The starting design is a 65-residue minibinder with three helices, and the model finds no convincing way to seat it on its target, a CENP-V/GFA domain-containing protein from Pseudomonadota. All structures and binding outcomes here are computer predictions, not measurements.

Target sequence: MSEQSFASGGCLCGKVTYTLANEPARMAQCHCDHCRRSTGTGHMSLAFFKKEDVKIEGQTSSYTTTADDGAQLTRHFCPDCGSRLFGTNTSAPAIISIAVGCVDDSSWFKPQVIVYNKKKPVWDCMDESIKMFDEMPPPAPK

Starting binder: SREELERELERELRFLDEHPDDFNAHFYMETSMALAALAEIEGDYEFAIAVLRRAREVIERKMRQ

Computed backbone of the complex, before any changes:
């Protein structure tokens, strides 16, 4: 059998799909206004993969934001059904961020950190065992 | 080193959390996580640390306006 991928996913209508060959290097959740507005939900769930582990089939459309220093974050979605699928960042071009909500079996998703927790809607329940940045952590160890 | 990267990442994420309405802050949060991921893959922690520090400088400068 040739199904050796770690995970797979795709958009609602099925026209854009991807396979993820190896496990992600980092995983996070974010409640900032940008994440909520771009998804229409209480948070974004992101897993960060080496670009060469991600194989994408189908055509996406995109939305790019540009920082003051010229770096660009591009968010990719299916133009037919609107599903948010992945992002690319010119400051870290070897990394693709996967919007985990479109992953077929996301049981492996164990975010290491939740950011902008003070922006969390009260109805958006989260795993309290995950480090959240609405409480100041102790000073970082040396 | 990895310990230095984790410390710098936590500093950057804490700073961004204190300034939640800045659209550049969201961009730098995603950049910070992507760079930490890249450092884990390639072992180049010094590059990731330098970019995180630059990102904080850009945000701090914008907030002086």
């Amino acid at each position: 059998m040739s199904e050796q991928s770690f995970a797979s996913g795709g958009c609602l209508c099925g026209k854009v799909t991807y396979t993820l060959a190896n496990e992600p290097a980092r995983m996070a959740q974010c409640h900032c206004d940008h994440c909520r507005r771009s998804t229409g939900t209480g948070h974004m769930s992101l897993a960060f993969f080496k670009k060469e582990d991600v194989k994408i089939e189908g055509q996406t459309s995109s939305y790019t934001t540009t920082a003051d220093d010229g770096a660009q974050l591009t968010r990719h979605f299916c133009p037919d059904c609107g599903s948010r699928l992945f992002g690319t960042n010119t400051s870290a071009p070897a990394i693709i961020s996967i919007a985990v909500g479109c992953v077929d079996d996301s049981s492996w998703f164990k975010p290491q950190v939740i950011v902008y927790n003070k922006k969390k809607p009260v109805w958006d329940c989260m795993d309290e065992s995950i480090k959240m940045f609405d409480e100041m952590p102790p000073p970082a160890p040396k | 080193s990895r310990e230095e990267l984790e410390r710098e990442l936590e500093r950057e994420l804490r700073f961004l959390d204190e300034h939640p309405d800045d659209f550049n802050a969201h961009f730098y949060m995603e950049t910070s996580m992507a760079l930490a991921a890249l450092a884990e893959i390639e072992g180049d922690y010094e590059f990731a640390i330098a970019v995180l520090r630059r990102a904080r400088e850009v945000i701090e400068r914008k907030m002086r306006q």

Each candidate makes one or more swaps in the parent, the best design up to that point.

A34M lengthens a small side chain in the binder's helix 2, which has no assignable contacts while the parent lacks a settled pose. What this does to predicted binding is reduce it. The candidate is no easier to place, so contacts cannot explain the drop.

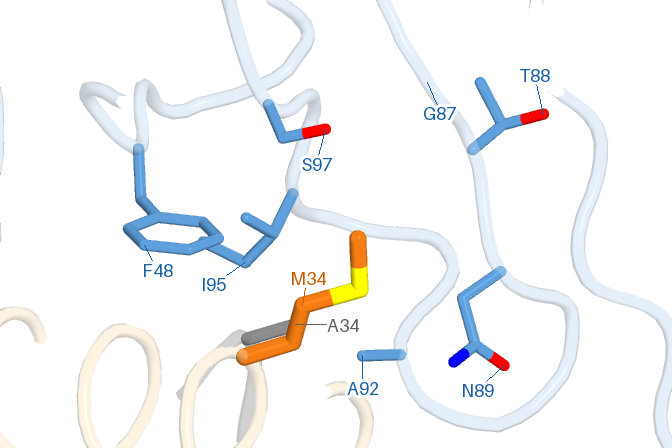
A34M near target F48, N89, A92 and I95, with the old side chain gray, the new one orange and target residues blue. In every panel, a dashed line is a polar contact in that particular model; only those that persist from model to model count as bonds in the text.

E30K reverses a charge on helix 2, again at a position with no known partner. It hurts predicted binding. The pose stays uncertain, and no particular charge pairing can be blamed.

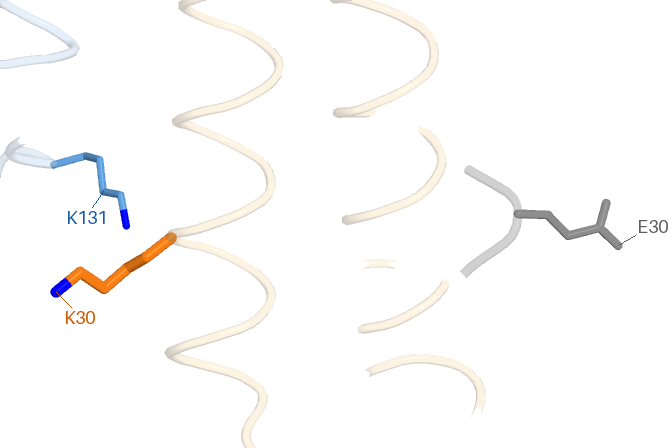
E30K near target K131, with the old binder laid onto the new pose.

R14H+L38P changes helices 1 and 2, where neither old residue can be placed against the target. This form is predicted to grip less tightly, and its position remains unresolved. Proline removes a backbone hydrogen-bond donor and may disturb helix 2, though its effect is not separated from that of R14H.

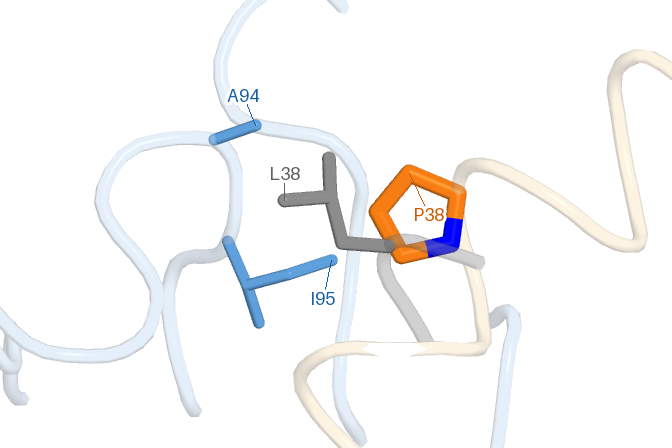
L38P near target A94 and I95.

E30S trades the unplaced glutamate for a short, neutral side chain. For this candidate, predicted binding is lower, with no dependable pose. Removing the charge costs something just as reversing it does, so the trouble is probably not peculiar to lysine.

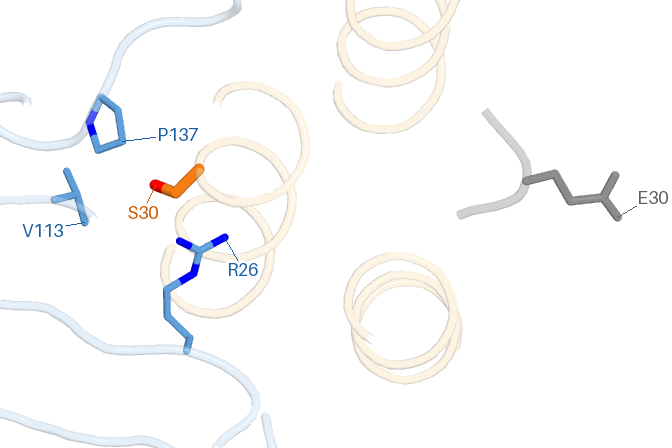
E30S near target R26, V113 and P137, with the old binder laid onto the new pose.

E30I+K62A replaces the same glutamate and a helix 3 lysine, both without established contacts. Introduced into the binder, the pair compromises predicted affinity and leaves the pose unsettled. Positive, small polar and hydrophobic replacements for E30 all appear in weaker candidates, which suggests glutamate is useful here, although K62A may share this loss.

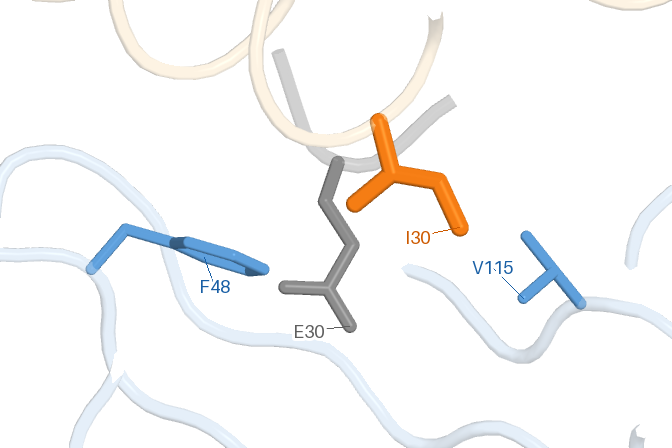
E30I near target F48 and V115, with the old binder laid onto the new pose.

M33F+L35Y+A37D+E42L reworks helix 2 at four positions whose partners are unknown. Against the target, it is predicted to perform worse than the parent. No reliable interface emerges to show which swap matters, and the starting design remains the parent.

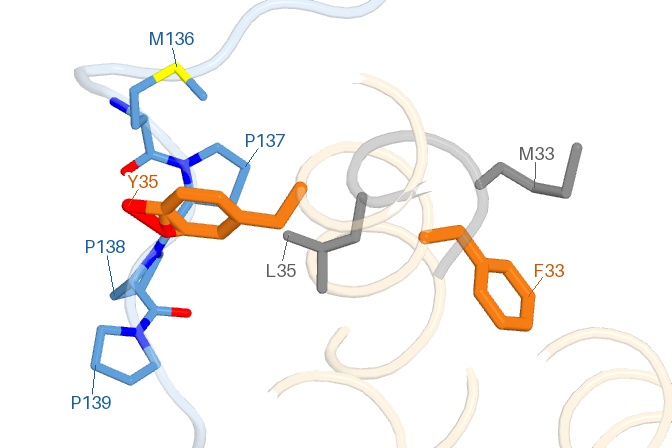
L35Y and M33F near target M136, P137, P138 and P139.

L13F+F23K+F27H+V51A touches all three helices and the loop after helix 1, with no contacts defined for any of the old residues. Its predicted effect on binding is to improve it, and it becomes the parent.

The binder now has a credible pose. Its F13 rests against target V113, V115 and F133, a hydrophobic patch well suited to an aromatic ring. Binder K23 forms a salt bridge with target D68, and binder H27 lies along target A67, A71, Q72 and L73, while A51 makes no consistent contact. The design plausibly gains by moving aromatic bulk onto the greasy patch and offering polar groups near target D68, but no swap can be credited alone.

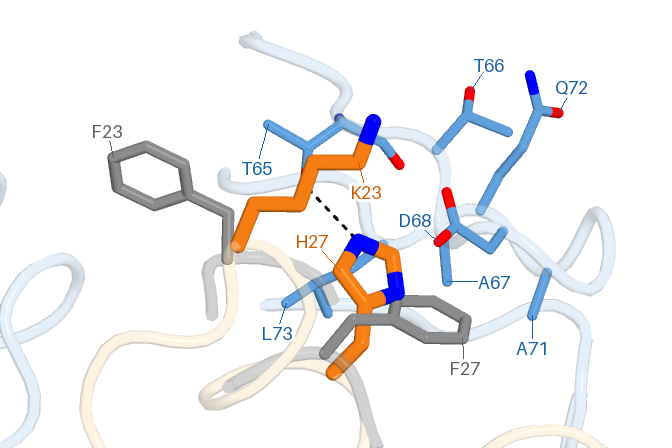
F27H and F23K near target T65, T66, A67, D68, A71, Q72 and L73.

Next comes Y28F, which removes the hydroxyl from a helix 2 residue that only grazes target Y116. It leaves predicted binding about the same, and the parent stays. F28 has no lasting contact, so the hydroxyl seems dispensable. Elsewhere, shifts apparently offset one another: binder H26 gains a hydrogen bond to target R75, for example, while binder D17 loses one to the backbone of target Y116.

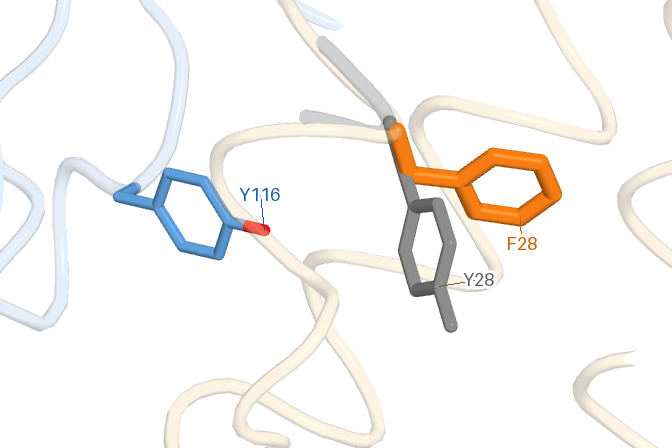
Y28F beside target Y116.

L16S+E40F alters a helix 1 leucine that leans on target Y116 and a helix 2 glutamate that forms a salt bridge with target R26. This form is predicted to grip far less tightly, and the pose dissolves. Serine offers little surface to a tyrosine ring and phenylalanine cannot balance an arginine's charge, so either swap could be responsible.

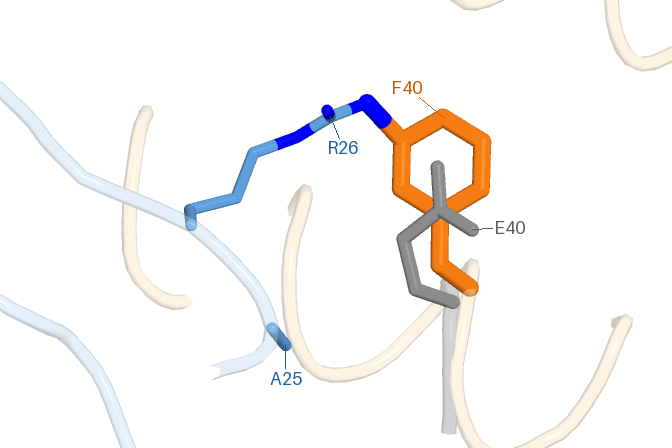
E40F near target A25 and R26.

P20L replaces a loop proline that sits against target K119. For this swap, predicted binding is steady, and it is not carried forward. L20 just brushes target Y116. The binder's D21 and K23 lose their salt bridges to target K119 and D68, and its D22 comes near the like-charged target D33. Binder D17, however, gains packing and a backbone hydrogen bond with target K118, which may compensate.

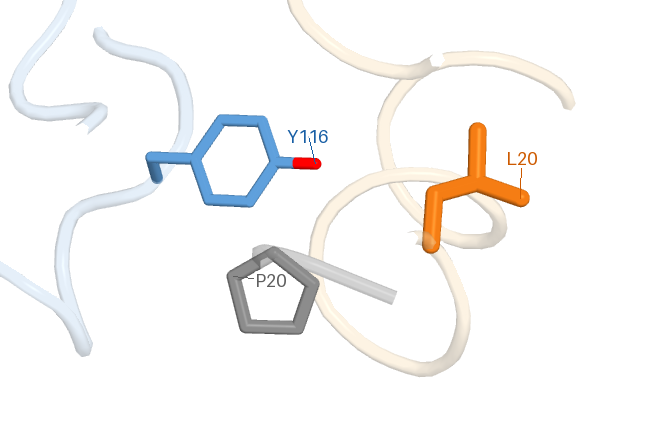
P20L beside target Y116, with the old binder laid onto the new pose.

F13M+E18M+A34I+I41D changes three interface residues along with E18, which has no regular partner. In the parent, F13 covers the target's hydrophobic patch, A34 meets target I95, and I41 lies against target A25 and K50. Together the swaps severely compromise predicted affinity, and the model can no longer place the binder. Losing the ring, crowding target I95 and putting a charge in place of hydrophobic packing are all possible causes.

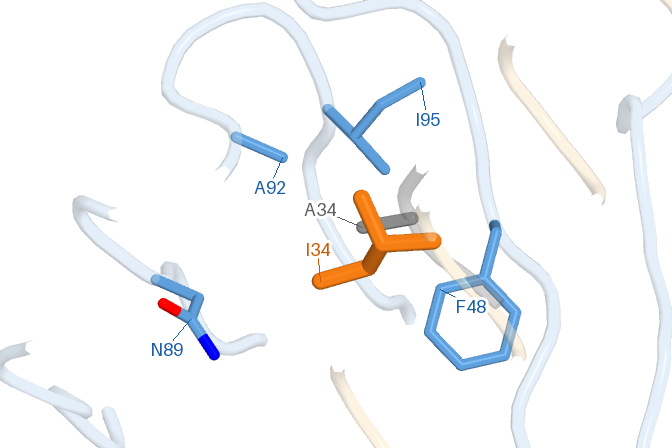
A34I near target F48, N89, A92 and I95.

In L9I+R14H+A25V+A34I, the old L9 skims target R26, R14 lies on target F133 and P137, and A34 touches target I95. Binder A25 nestles against target Y116 and hydrogen-bonds to it through its own backbone. This form is predicted to perform worse than the parent, with no trustworthy pose. Both closely fitted alanines become branched residues, which take more room and suit helices less well, though the other swaps may contribute.

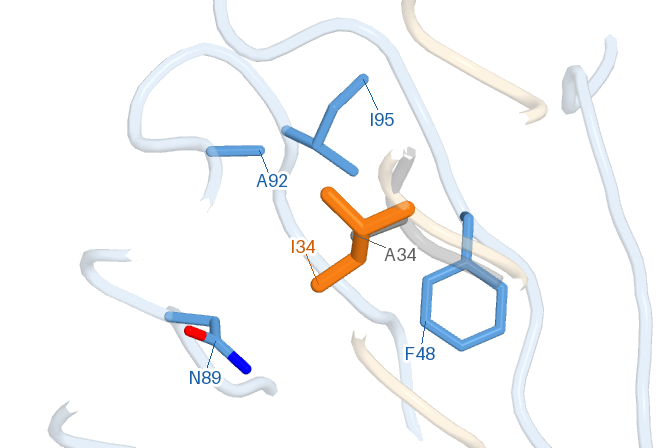
A34I with target F48, N89, A92 and I95 around it.

F13A+A34M shrinks the residue on target V113, V115 and F133 and enlarges the one on target I95. The predicted result is a large reduction in binding, and the pose is lost. Alanine probably leaves the patch uncovered. Since A34M alone also weakens the starting design, and both candidates with A34I fare poorly, position 34 may have little room to spare.

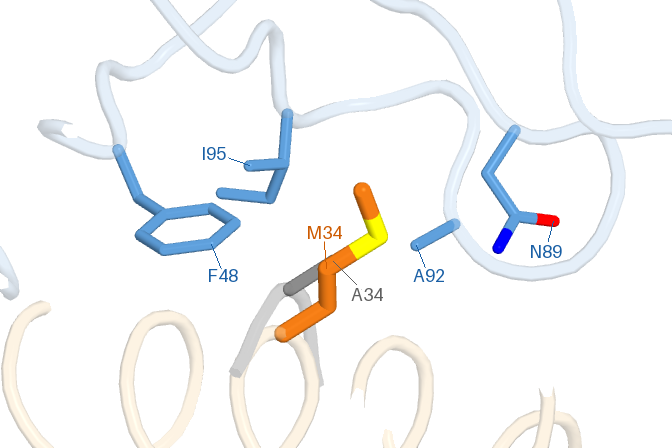
A34M alongside target F48, N89, A92 and I95.

Consider L16I+I41T, where the old residues contact target Y116 and target A25 and K50, respectively. The pair makes no real difference to predicted binding, so the parent is kept. I16 still meets target Y116, and T41 keeps target K50 but not A25. Among other shifts, binder K62 loses its salt bridge to target D68 and binder H26 gains a hydrogen bond to target R75. Position 16 appears to accept a similar hydrophobic side chain, and position 41 a smaller neutral one.

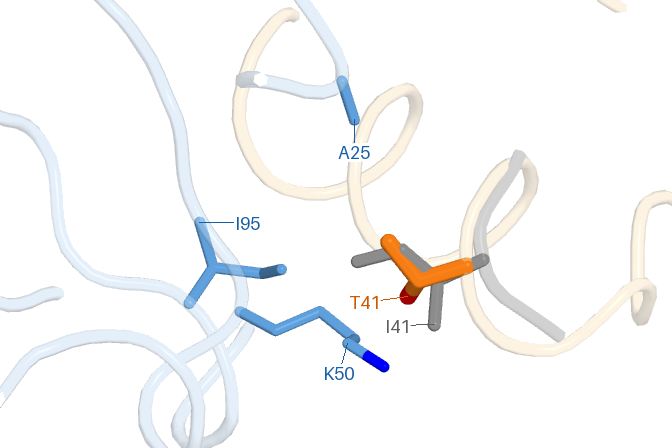
I41T near target A25, K50 and I95.

L9P puts proline in helix 1, at a residue with only glancing contact to target R26. This form is expected to grip far less tightly, and it has no clear pose. So light a contact hardly explains the loss. More likely, proline distorts the helix that presents binder F13 to the target.

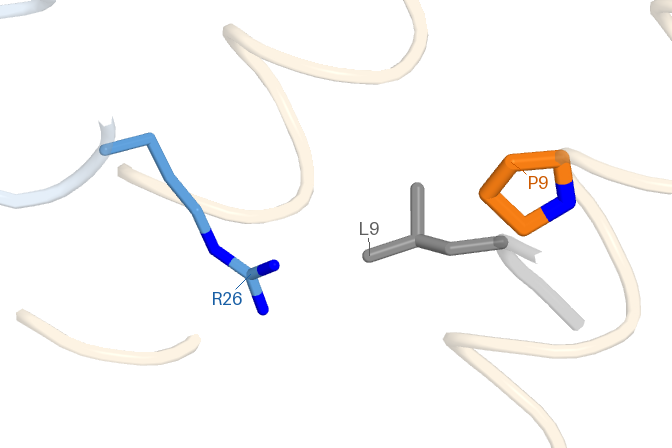
L9P near target R26.

F13W+M29I+A37W+I41T changes four contacting residues. Binder F13 sits on the hydrophobic patch, M29 on target C30, V115 and Y116, A37 on target R26 and I95, and I41 on target A25 and K50. For this set, predicted binding is much lower, with no secure placement. I41T is tolerated alongside L16I, so suspicion falls on the others: the tryptophans may be too large, and isoleucine may lack methionine's reach.

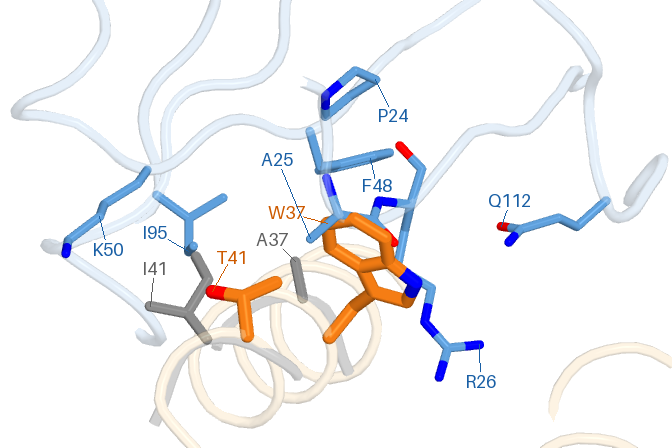
A37W and I41T near target A25, R26, F48, K50 and I95, with the candidate laid onto the earlier design's pose.

F47R replaces a helix 3 phenylalanine that has no sustained contact with the target. Introduced into the binder, it improves predicted affinity and is carried into the new parent. R47 does not engage the target either, so contacts do not explain the gain. Arginine may simply suit this part of the binder better, or help by offsetting its negative charge.

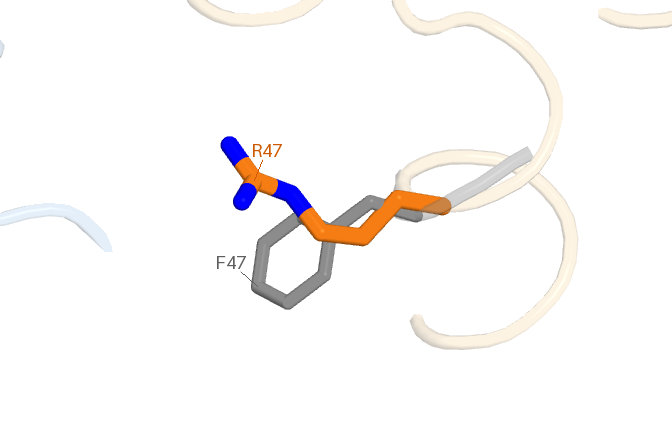
F47R, with no target residue close enough to be drawn.

F15L+D17N changes two residues in helix 1. F15 has no consistent partner, while D17 hydrogen-bonds to the backbone of target Y116. This form is predicted to perform far better than the parent, and both swaps are kept.

L15 stays off the interface. N17 retains the bond to target Y116, adds bonds to the backbone of target M132 and F133, and rests against target D134. Binder P20 also picks up contact with target Y116. Asparagine can both donate and accept hydrogen bonds, whereas charged aspartate only accepts, and a neutral amide should sit more comfortably by target D134. That makes D17N the likelier cause, although it is never tested without F15L.

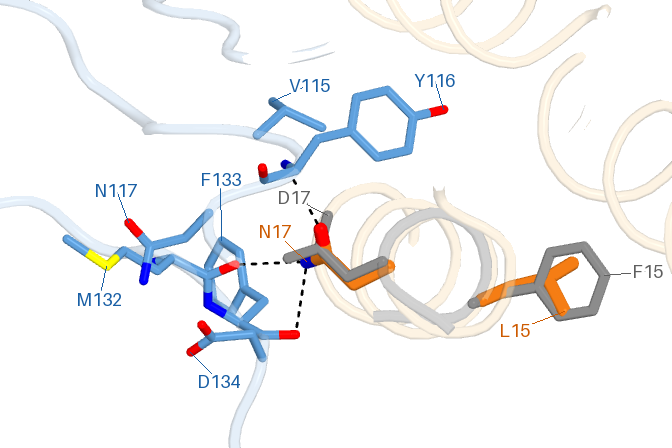
D17N and F15L with target V115, Y116, N117, M132, F133 and D134.

This candidate is the best overall. It carries L13F+F15L+D17N+F23K+F27H+F47R+V51A, has a confidently modelled interface, and is predicted to bind far better than the starting design.

Final binder: SREELERELEREFRLLNEHPDDKNAHHYMETSMALAALAEIEGDYERAIAALRRAREVIERKMRQ

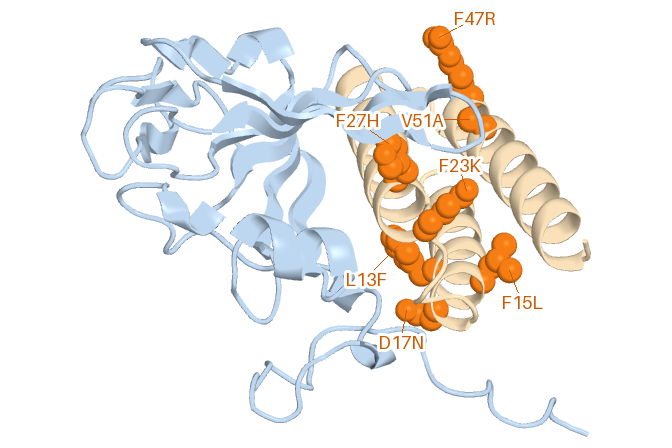
The final complex, with the target pale blue, the binder pale orange and side chains that differ from the start as orange spheres.

For this target, the predictions favor an interface built from helix 1, helix 2 and the loop between them. At its hydrophobic center, phenylalanine at binder position 13 covers target V113, V115 and F133. Methionine, alanine and tryptophan there all appear in much weaker candidates, though always with other swaps. Target Y116 is met by leucine or isoleucine at binder position 16, alanine at 25 and methionine at 29, with a neutral amide at 17 bonding to the nearby target backbone. Along helix 2, small side chains at 34 and 37 are favored against target I95, and position 41 takes isoleucine or threonine.

Polar contacts surround this center in the final model. Binder E6 and E40 pair with target R26, binder D21 with target K119, and binder K23 and K62 with target D68, although the bridges to K119 and D68 can be lost with little predicted cost. Binder N24, H27 and T31 hydrogen-bond to target D68, T65 and N89, respectively. Glutamate is preferred at position 30, where it lies against target F48 and L73, though the contacts do not show why.

The predictions argue against proline within the helices, extra bulk at the closely fitted alanines, and giving up the packing at 16 together with the charge at 40. Positions away from the target also deserve attention, since arginine at 47 improves predicted binding without a contact of its own.